Nanobody mutations at a site on Paracoccus enoyl-CoA hydratase

A histidine set in a helix, just after a proline, is the landmark of this site on enoyl-CoA hydratase from Paracoccus. The surrounding loops mix hydrophobic and charged side chains.

Target sequence: MNRTRAGLMIAVLILAACRFPTDPDHTAQSVEGGTLKVGALTPLETTDRTAVERIAAAFDADLRIIENDPHRLFAMLEEGSVQIVAGNIPEDTPFKSSVALTDPIGDLRLSGETKQRVLAVKQGENAFLIRVNRALARSAHE

Starting nanobody sequence: QVQLQESGGGLVQAGGSLRLSCAASGSIKSTDVMGWYRQAPGKQREFVAISWVERTFYAGSVKGRFTISRDNAKNTVYLQMNSLEPEDTAVYYCNVLTTSGNYWGQGTQVTVSA

Predicted complex (target, then binder):
Amino acid sequence: MNRTRAGLMIAVLILAACRFPTDPDHTAQSVEGGTLKVGALTPLETTDRTAVERIAAAFDADLRIIENDPHRLFAMLEEGSVQIVAGNIPEDTPFKSSVALTDPIGDLRLSGETKQRVLAVKQGENAFLIRVNRALARSAHE
Amino acid sequence: QVQLQESGGGLVQAGGSLRLSCAASGSIKSTDVMGWYRQAPGKQREFVAISWVERTFYAGSVKGRFTISRDNAKNTVYLQMNSLEPEDTAVYYCNVLTTSGNYWGQGTQVTVSA
């Protein structure tokens, strides 16, 4: 009788039970091979469009763009009806306290100043945000 | 802290116009959100218009009739309300959202009579 194999089986089960927390909405899983829904605050300029297209490609997902006002789009982001909000968002946006911001995707000219341009994702979807930033880092080589 | 002072409300007949003003104390950046909300009796406060990042956004019910604008030198936001309807009757609130906080005015009454 192999007691060593029985002990290993128990240890493996215990390790599997100690998993790290996952994203509450499982956004990365839901987008993978499916649809990436992007809320657009304005018809997307090239920098924003290229970024969201690269993210969709990284998830092997179809891109769907939904245009609306900021109030509606950020509510949809919180509800999970869209996964990204895009459209000339500056890194110093007041919405920073209620969303997670991506790494910068380029420059944004605003009131004679140059700001960093970002995308917004739902807070707490940390695995999704990591995958998004990884996809965006590849665009930095262009 | 930002203090907000609304003005310009009143009584007007349907088809008329009003211009609301909201002066903010302190410096307001173009990346701060300035806007107008309204609340009719027995209803929830609803979005009317926002000025943010040199763009404007409107609730569907007011688009084409209302115009938001801002004067950064005066830290003031305006709401020009044209073709007013009785359904526009509400208390109109100025709102400013900054990285330091979310600030509301005390509101100004707009009443549109048939």
């Amino acid at each position: 009788m192999n007691r060593t194999r029985a002990g290993l089986m128990i240890a493996v089960l215990i390790l599997a039970a100690c998993r790290f927390p996952t994203d509450p909405d499982h956004t990365a899983q839901s987008v993978e091979g499916g649809t990436l829904k992007v809320g657009a605050l304005t018809p997307l300029e090239t920098t924003d469009r290229t970024a969201v297209e690269r993210i969709a490609a990284a998830f092997d997902a179809d891109l769907r763009i939904i245009e609306n006002d900021p109030h509606r789009l950020f509510a949809m982001l919180e509800e999970g009806s869209v996964q990204i909000v895009a459209g000339n968002i500056p890194e110093d946006t007041p919405f920073k306290s209620s969303v997670a911001l991506t790494d910068p995707i380029g420059d944004l000219r605003l009131s004679g100043e140059t700001k960093q341009r970002v995308l917004a994702v739902k807070q707490g979807e940390n695995a999704f945000l990591i995958r998004v930033n990884r996809a965006l880092a590849r665009s930095a080589h262009e | 802290q930002v203090q907000l002072q609304e003005s310009g409300g009143g009584l007007v007949q349907a088809g008329g116009s009003l211009r609301l003003s909201c002066a903010a104390s302190g410096s307001i950046k173009s990346t701060d959100v300035m806007g107008w909300y309204r609340q009719a009796p027995g209803k929830q406060r609803e979005f009317v218009a926002i000025s943010w990042v040199e763009r404007t956004f409107y609730a569907g019910s007011v688009k084409g009739r209302f115009t938001i604008s801002r004067d950064n030198a005066k830290n003031t936001v305006y709401l020009q309300m044209n073709s007013l309807e009785p359904e526009d009757t509400a208390v109109y609130y100025c709102n400013v959202l900054t990285t330091s906080g979310n600030y509301w005015g005390q509101g100004t009454q707009v009443t549109v009579s048939a």

All structures and outcomes here are predicted by a model, and none is measured. Numbering runs sequentially along each chain and follows no antibody scheme. Target residues are identified as such, and all others belong to the nanobody. Each mutant is made from and compared with the current lead, initially the starting design.

F57 in CDR2 rests against target D69 and P70. What does F57M do?

Result: The mutation is expected to enhance affinity, and this mutant becomes the current lead. Methionine meets target E67 and N68, while framework Y37 gains a hydrogen bond to target D69. A flexible chain may let this region settle better than a rigid ring does.

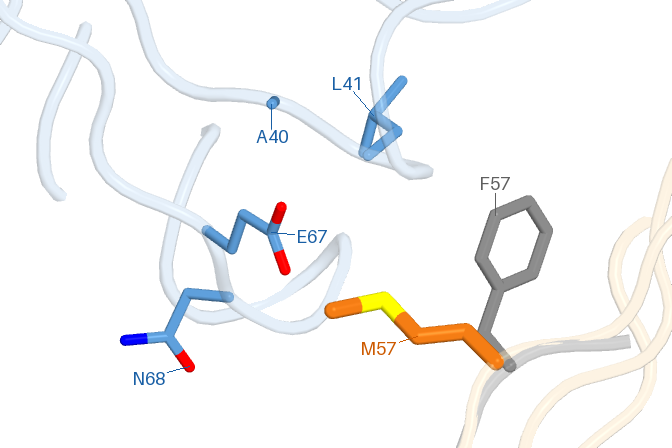
F57M near target E67 and N68, with the old binder laid onto the new pose, the old side chain gray, the new one orange and target residues blue. The close-ups each come from a single predicted structure, whose polar contacts are dashed; only those that persist from model to model count as bonds in the text.

In CDR3, L97 contacts target P94 and F95, while T98 only grazes that proline. How does L97Y/T98S fare?

Result: It comes out behind in the prediction. Tyrosine keeps both partners and adds target H71, serine remains peripheral, and R55 loses contact with target N88. The ring may fit awkwardly, but the effects of the two mutations cannot be separated.

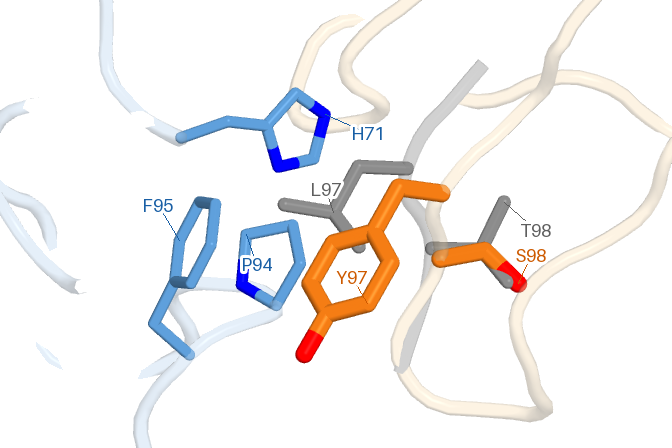
L97Y/T98S beside target H71, P94 and F95.

In CDR2, I50 touches target P70, and W52 lies against target L41, I89, P90 and F95. What follows from I50L/W52L?

Result: The calculation strongly disfavors the pair, and the nanobody can no longer be placed reliably. Leucine probably cannot cover the hydrophobic surface that tryptophan spans, although I50L may contribute.

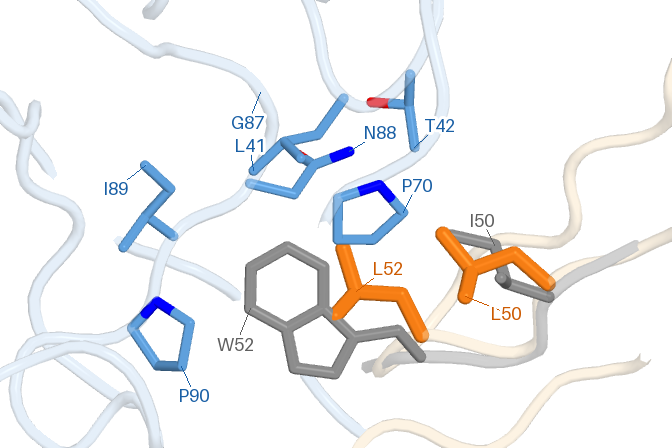
I50L/W52L laid onto the earlier design's pose, near target L41, P70, I89 and P90.

V53 in CDR2 nestles against target P90 and L108. What is the effect of V53L?

Result: A large loss of affinity is predicted, with no dependable binding arrangement. Both side chains are hydrophobic, so the likely problem is shape, with too little room for the longer leucine.

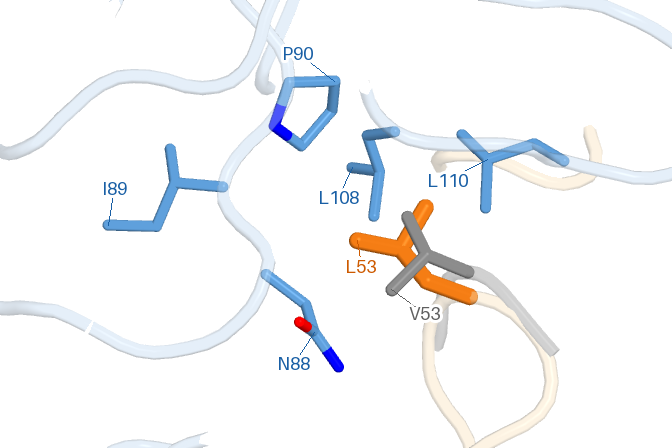
V53L among target P90, L108 and L110.

V33 in CDR1 lies just within reach of target P70, P94 and F95. How does V33Y compare?

Result: This mutant comes out far ahead in the prediction and becomes the current lead. Tyrosine makes full contact with those residues, and W52 trades target I89 and P90 for target N88, hydrogen bonding to its backbone. The aromatic ring plausibly fills a gap, with proline and phenylalanine rings offering suitable nonpolar surfaces.

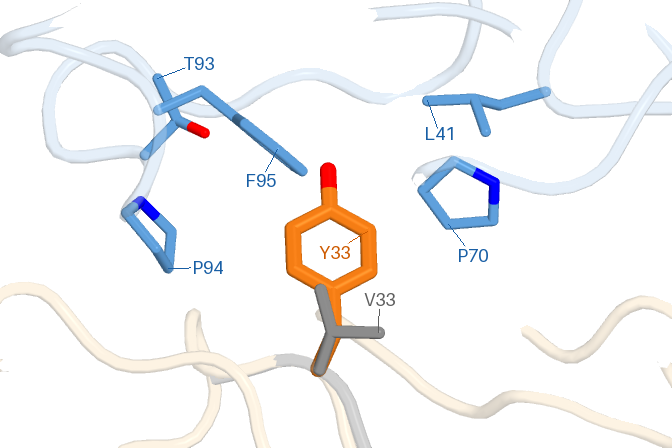
V33Y facing target P70, P94 and F95.

Y33 now sits against target P70, P94 and F95. What happens with Y33H?

Result: It is expected to reduce affinity sharply. Histidine keeps the same partners, so these alone do not explain the drop, though elsewhere W52 loses its bond to the backbone of target N88. A smaller, more polar ring may cover the patch less well.

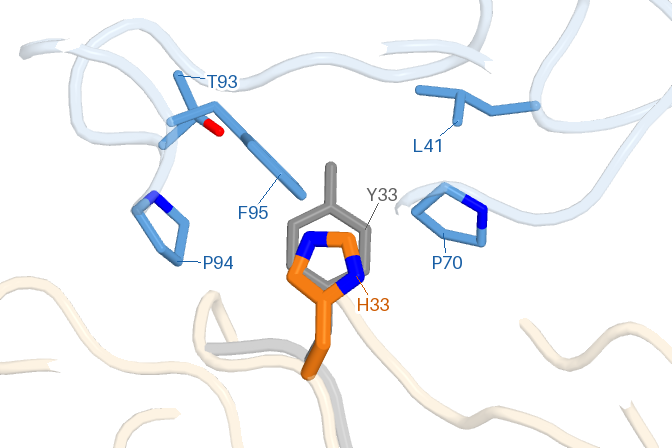
Y33H with target P70, P94 and F95.

R55 in CDR2 forms a salt bridge with target E45, touches target N88 and hydrogen bonds to the backbone of target R109, while lying near the like charge of target R117. What does R55E do?

Result: The charge reversal is heavily disfavored by the calculation. Glutamate contacts only target T42, and Y37 loses packing against target D69 and H71. The arginine's polar bonds apparently outweigh any repulsion, and glutamate may itself be repelled by target E45.

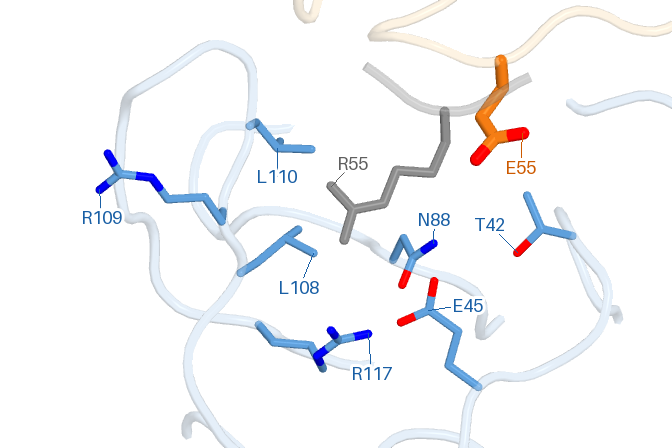
R55E near target T42, E45, R109 and R117.

E54 in CDR2 lies along target L110 and S111, hydrogen bonding to the serine's side chain and backbone. How does E54G fare?

Result: It falls far behind in the prediction, and the docking becomes uncertain. Removing the side chain probably releases an anchor, and glycine may also loosen the loop.

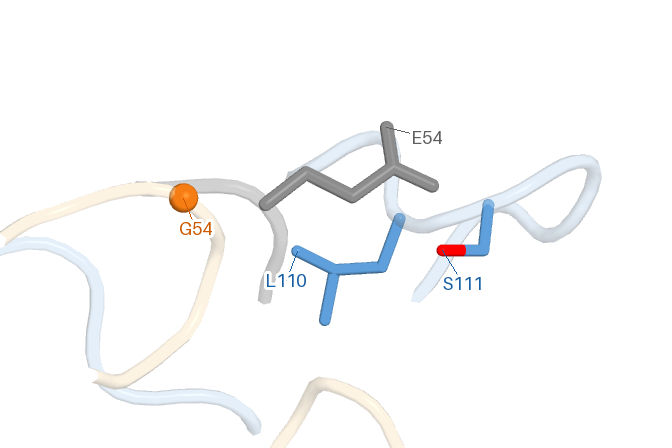
E54G beside target L110 and S111.

In the current lead, L97 touches target H71 and F95. What comes of L97A?

Result: Predicted affinity drops steeply. Alanine retains target F95 but not H71, and a new salt bridge between K29 and target D92 does not rescue the design. A methyl group seems too short to span the two rings.

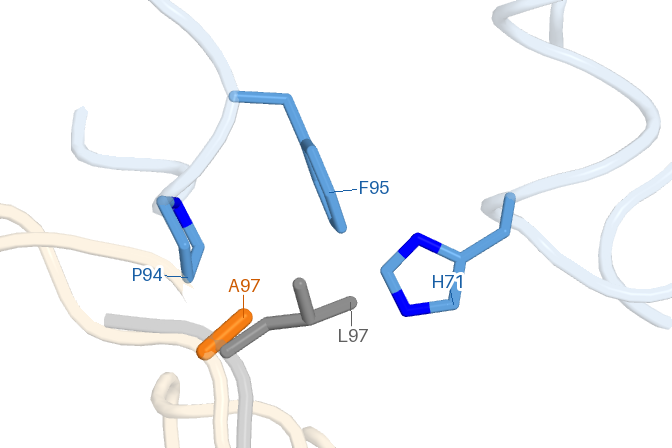
L97A with target H71, P94 and F95.

Y33 presents its ring to target P70, P94 and F95. What does Y33L change?

Result: The calculation puts this mutant far behind. Leucine holds only target P70, and W52 moves from target N88 toward I89, P90 and P94. Together with valine and histidine, this suggests that position 33 needs a large aromatic surface.

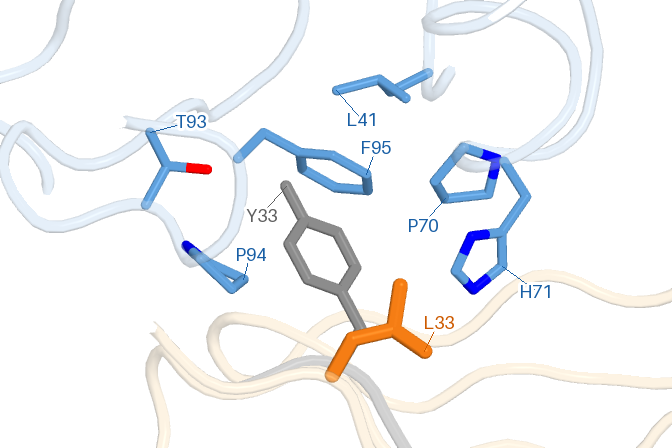
Y33L near target P70, P94 and F95.

T31 in CDR1 contacts target P90 and D92. How does T31L compare?

Result: It is expected to reduce affinity greatly. Leucine keeps target P90 but exchanges D92 for K115, while Y37 and W52 lose their hydrogen bonds to the target. A bulkier, nonpolar group at this charged spot may push the interface out of register.

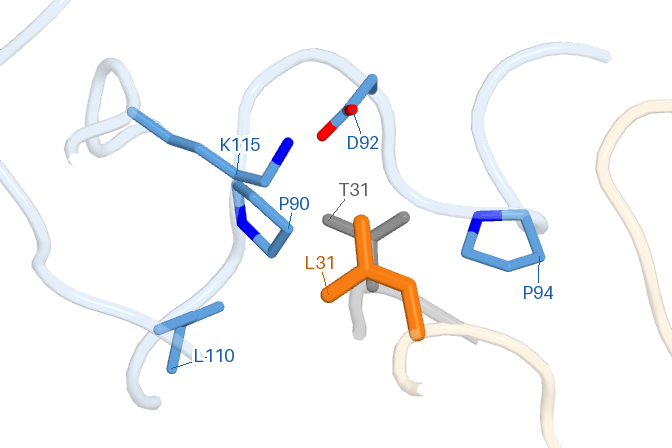
T31L among target P90, D92 and K115.

E54 touches target L110 and hydrogen bonds to target S111. What is the effect of E54I?

Result: The mutation is disfavored by the calculation. The nanobody shifts, isoleucine meets target T42, N88 and L110, and the bonds to target S111 disappear. Its packing may partly compensate in a way that glycine cannot.

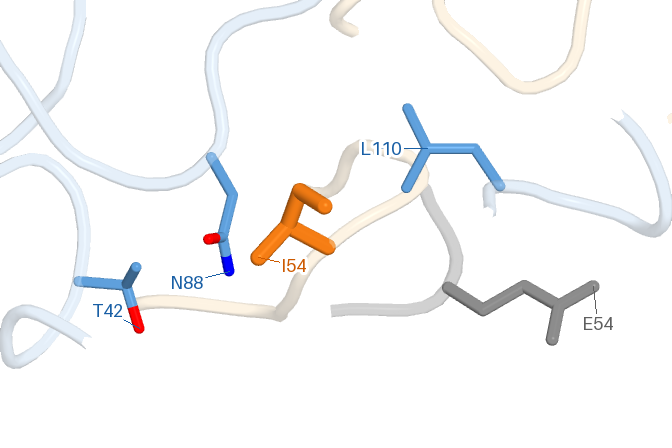
E54I near target T42, N88 and L110, with the old binder laid onto the new pose.

Y33 covers target P70, P94 and F95, while M57 now rests on target L41 and N68. What happens with Y33H/M57L?

Result: The pair trails the current lead by a wide margin in the prediction. Histidine loses target F95, and leucine only brushes the target. Y33H alone is already strongly disfavored, so this says little about M57L.

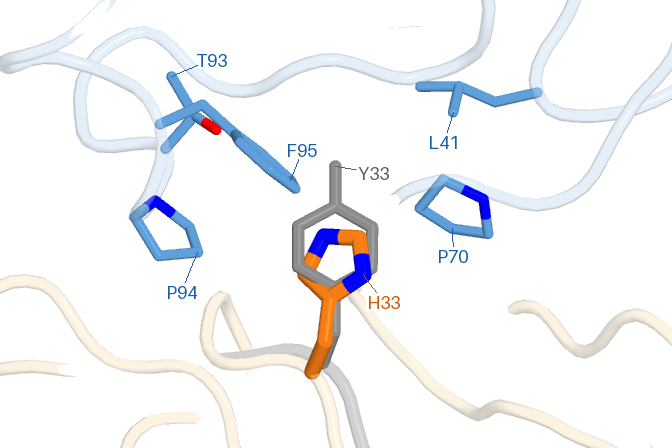
The Y33H mutation of this pair, with target P70, P94 and F95.

L97 spans target H71 and F95. How does L97E fare?

Result: It is expected to reduce affinity. Glutamate touches target P94 and F95 but leaves H71. Its longer chain may preserve more packing than alanine does, while its charge probably suits these rings less well than leucine's nonpolar tip.

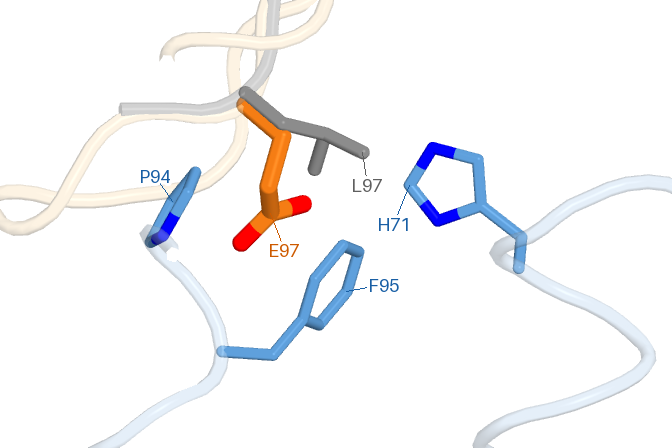
L97E beside target H71, P94 and F95.

T31 meets target P90 and D92, and N102 in CDR3 skims target H71. What does T31S/N102T do?

Result: The calculation favors this mutant, which becomes the current lead. S31 keeps the old contacts and adds hydrogen bonds to target D92 and K115, while T102 settles against target H71. S30 also bonds to target E113, and T99 reaches target P94. Better polar pairing and closer packing could both help, but neither mutation is tested alone.

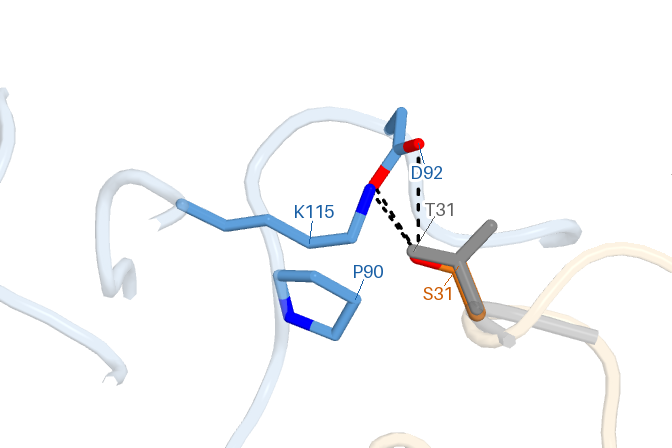
The T31S mutation of this pair, with target P90, D92 and K115.

T99 in CDR3 now leans on target P94. What follows from T99S?

Result: The prediction is essentially unchanged, and the current lead stays. Serine makes only glancing contact with the proline, while S31 swaps its bond to target K115 for one to the backbone of target D92. The threonine's methyl group appears to matter little.

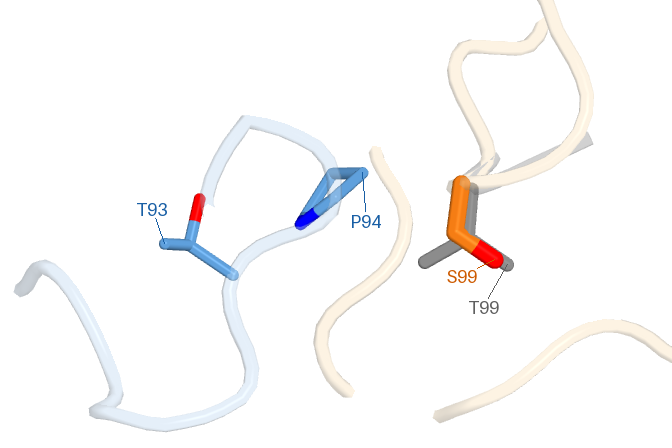
T99S next to target T93 and P94.

N95 in CDR3 touches target H71 and hydrogen bonds to it. How does N95V compare?

Result: It comes out about level in the prediction and is not carried forward. Valine has no consistent target contact, and Y37 also loses touch with target H71. The asparagine's hydrogen bond seems to bring little net gain, perhaps because water can replace it.

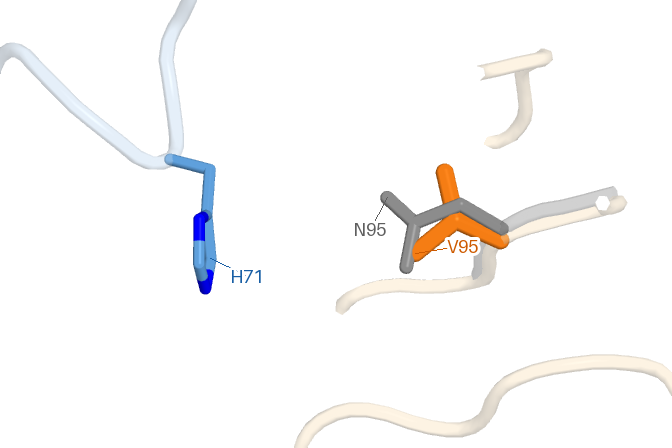
N95V near target H71.

With N95 still bonded to target H71 in the current lead, what does N95K do?

Result: This mutation is strongly disfavored by the calculation, which finds no reliable placement for the nanobody. Since valine is tolerated, the lost bond is an unlikely cause. Lysine's length or charge more probably disrupts the fit around the histidine.

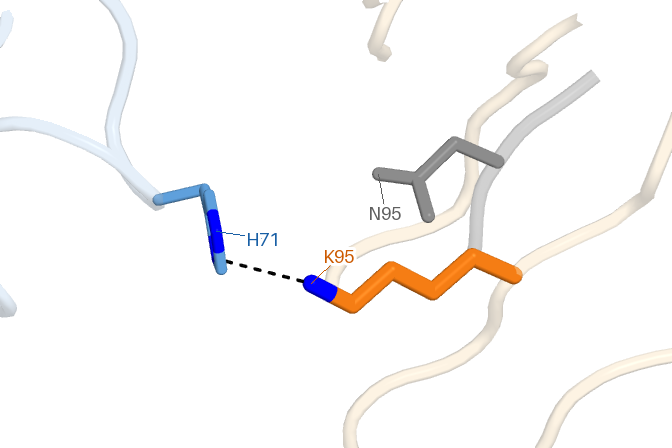
N95K near target H71.

The best design overall carries T31S/V33Y/F57M/N102T. It comes out far ahead of the starting nanobody in the prediction, and its interface is modelled with confidence.

Final sequence: QVQLQESGGGLVQAGGSLRLSCAASGSIKSSDYMGWYRQAPGKQREFVAISWVERTMYAGSVKGRFTISRDNAKNTVYLQMNSLEPEDTAVYYCNVLTTSGTYWGQGTQVTVSA

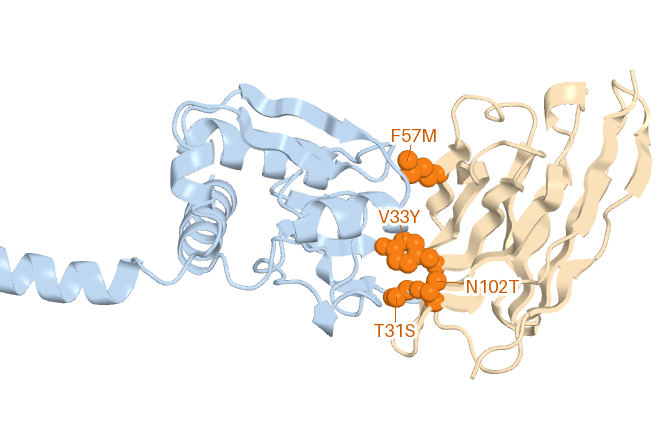
The whole final complex, with the target pale blue, the binder pale orange and side chains that differ from the start as orange spheres.

For this target, the predictions favor a large aromatic residue, tyrosine among those tried, at position 33 against target P70, P94 and F95, with leucine at 97 bridging target H71 and F95. In CDR2 they favor compact V53 beside target P90, L108 and L110, E54 bonded to target S111, R55 paired with target E45, and flexible methionine over phenylalanine at 57. Two further preferences are known only as pairs: I50 with the broad ring of W52, near target P70, L41 and N88, and the small hydroxyl-bearing S31 with T102, the first by target D92 and K115 and the second by target H71.

The predictions tolerate serine at 99 and valine at 95. They argue against smaller side chains at 33, leucine at 31 or 53, alanine or glutamate at 97, lysine at 95, reversing the charge at 55 and giving up the hydrogen bonds at 54.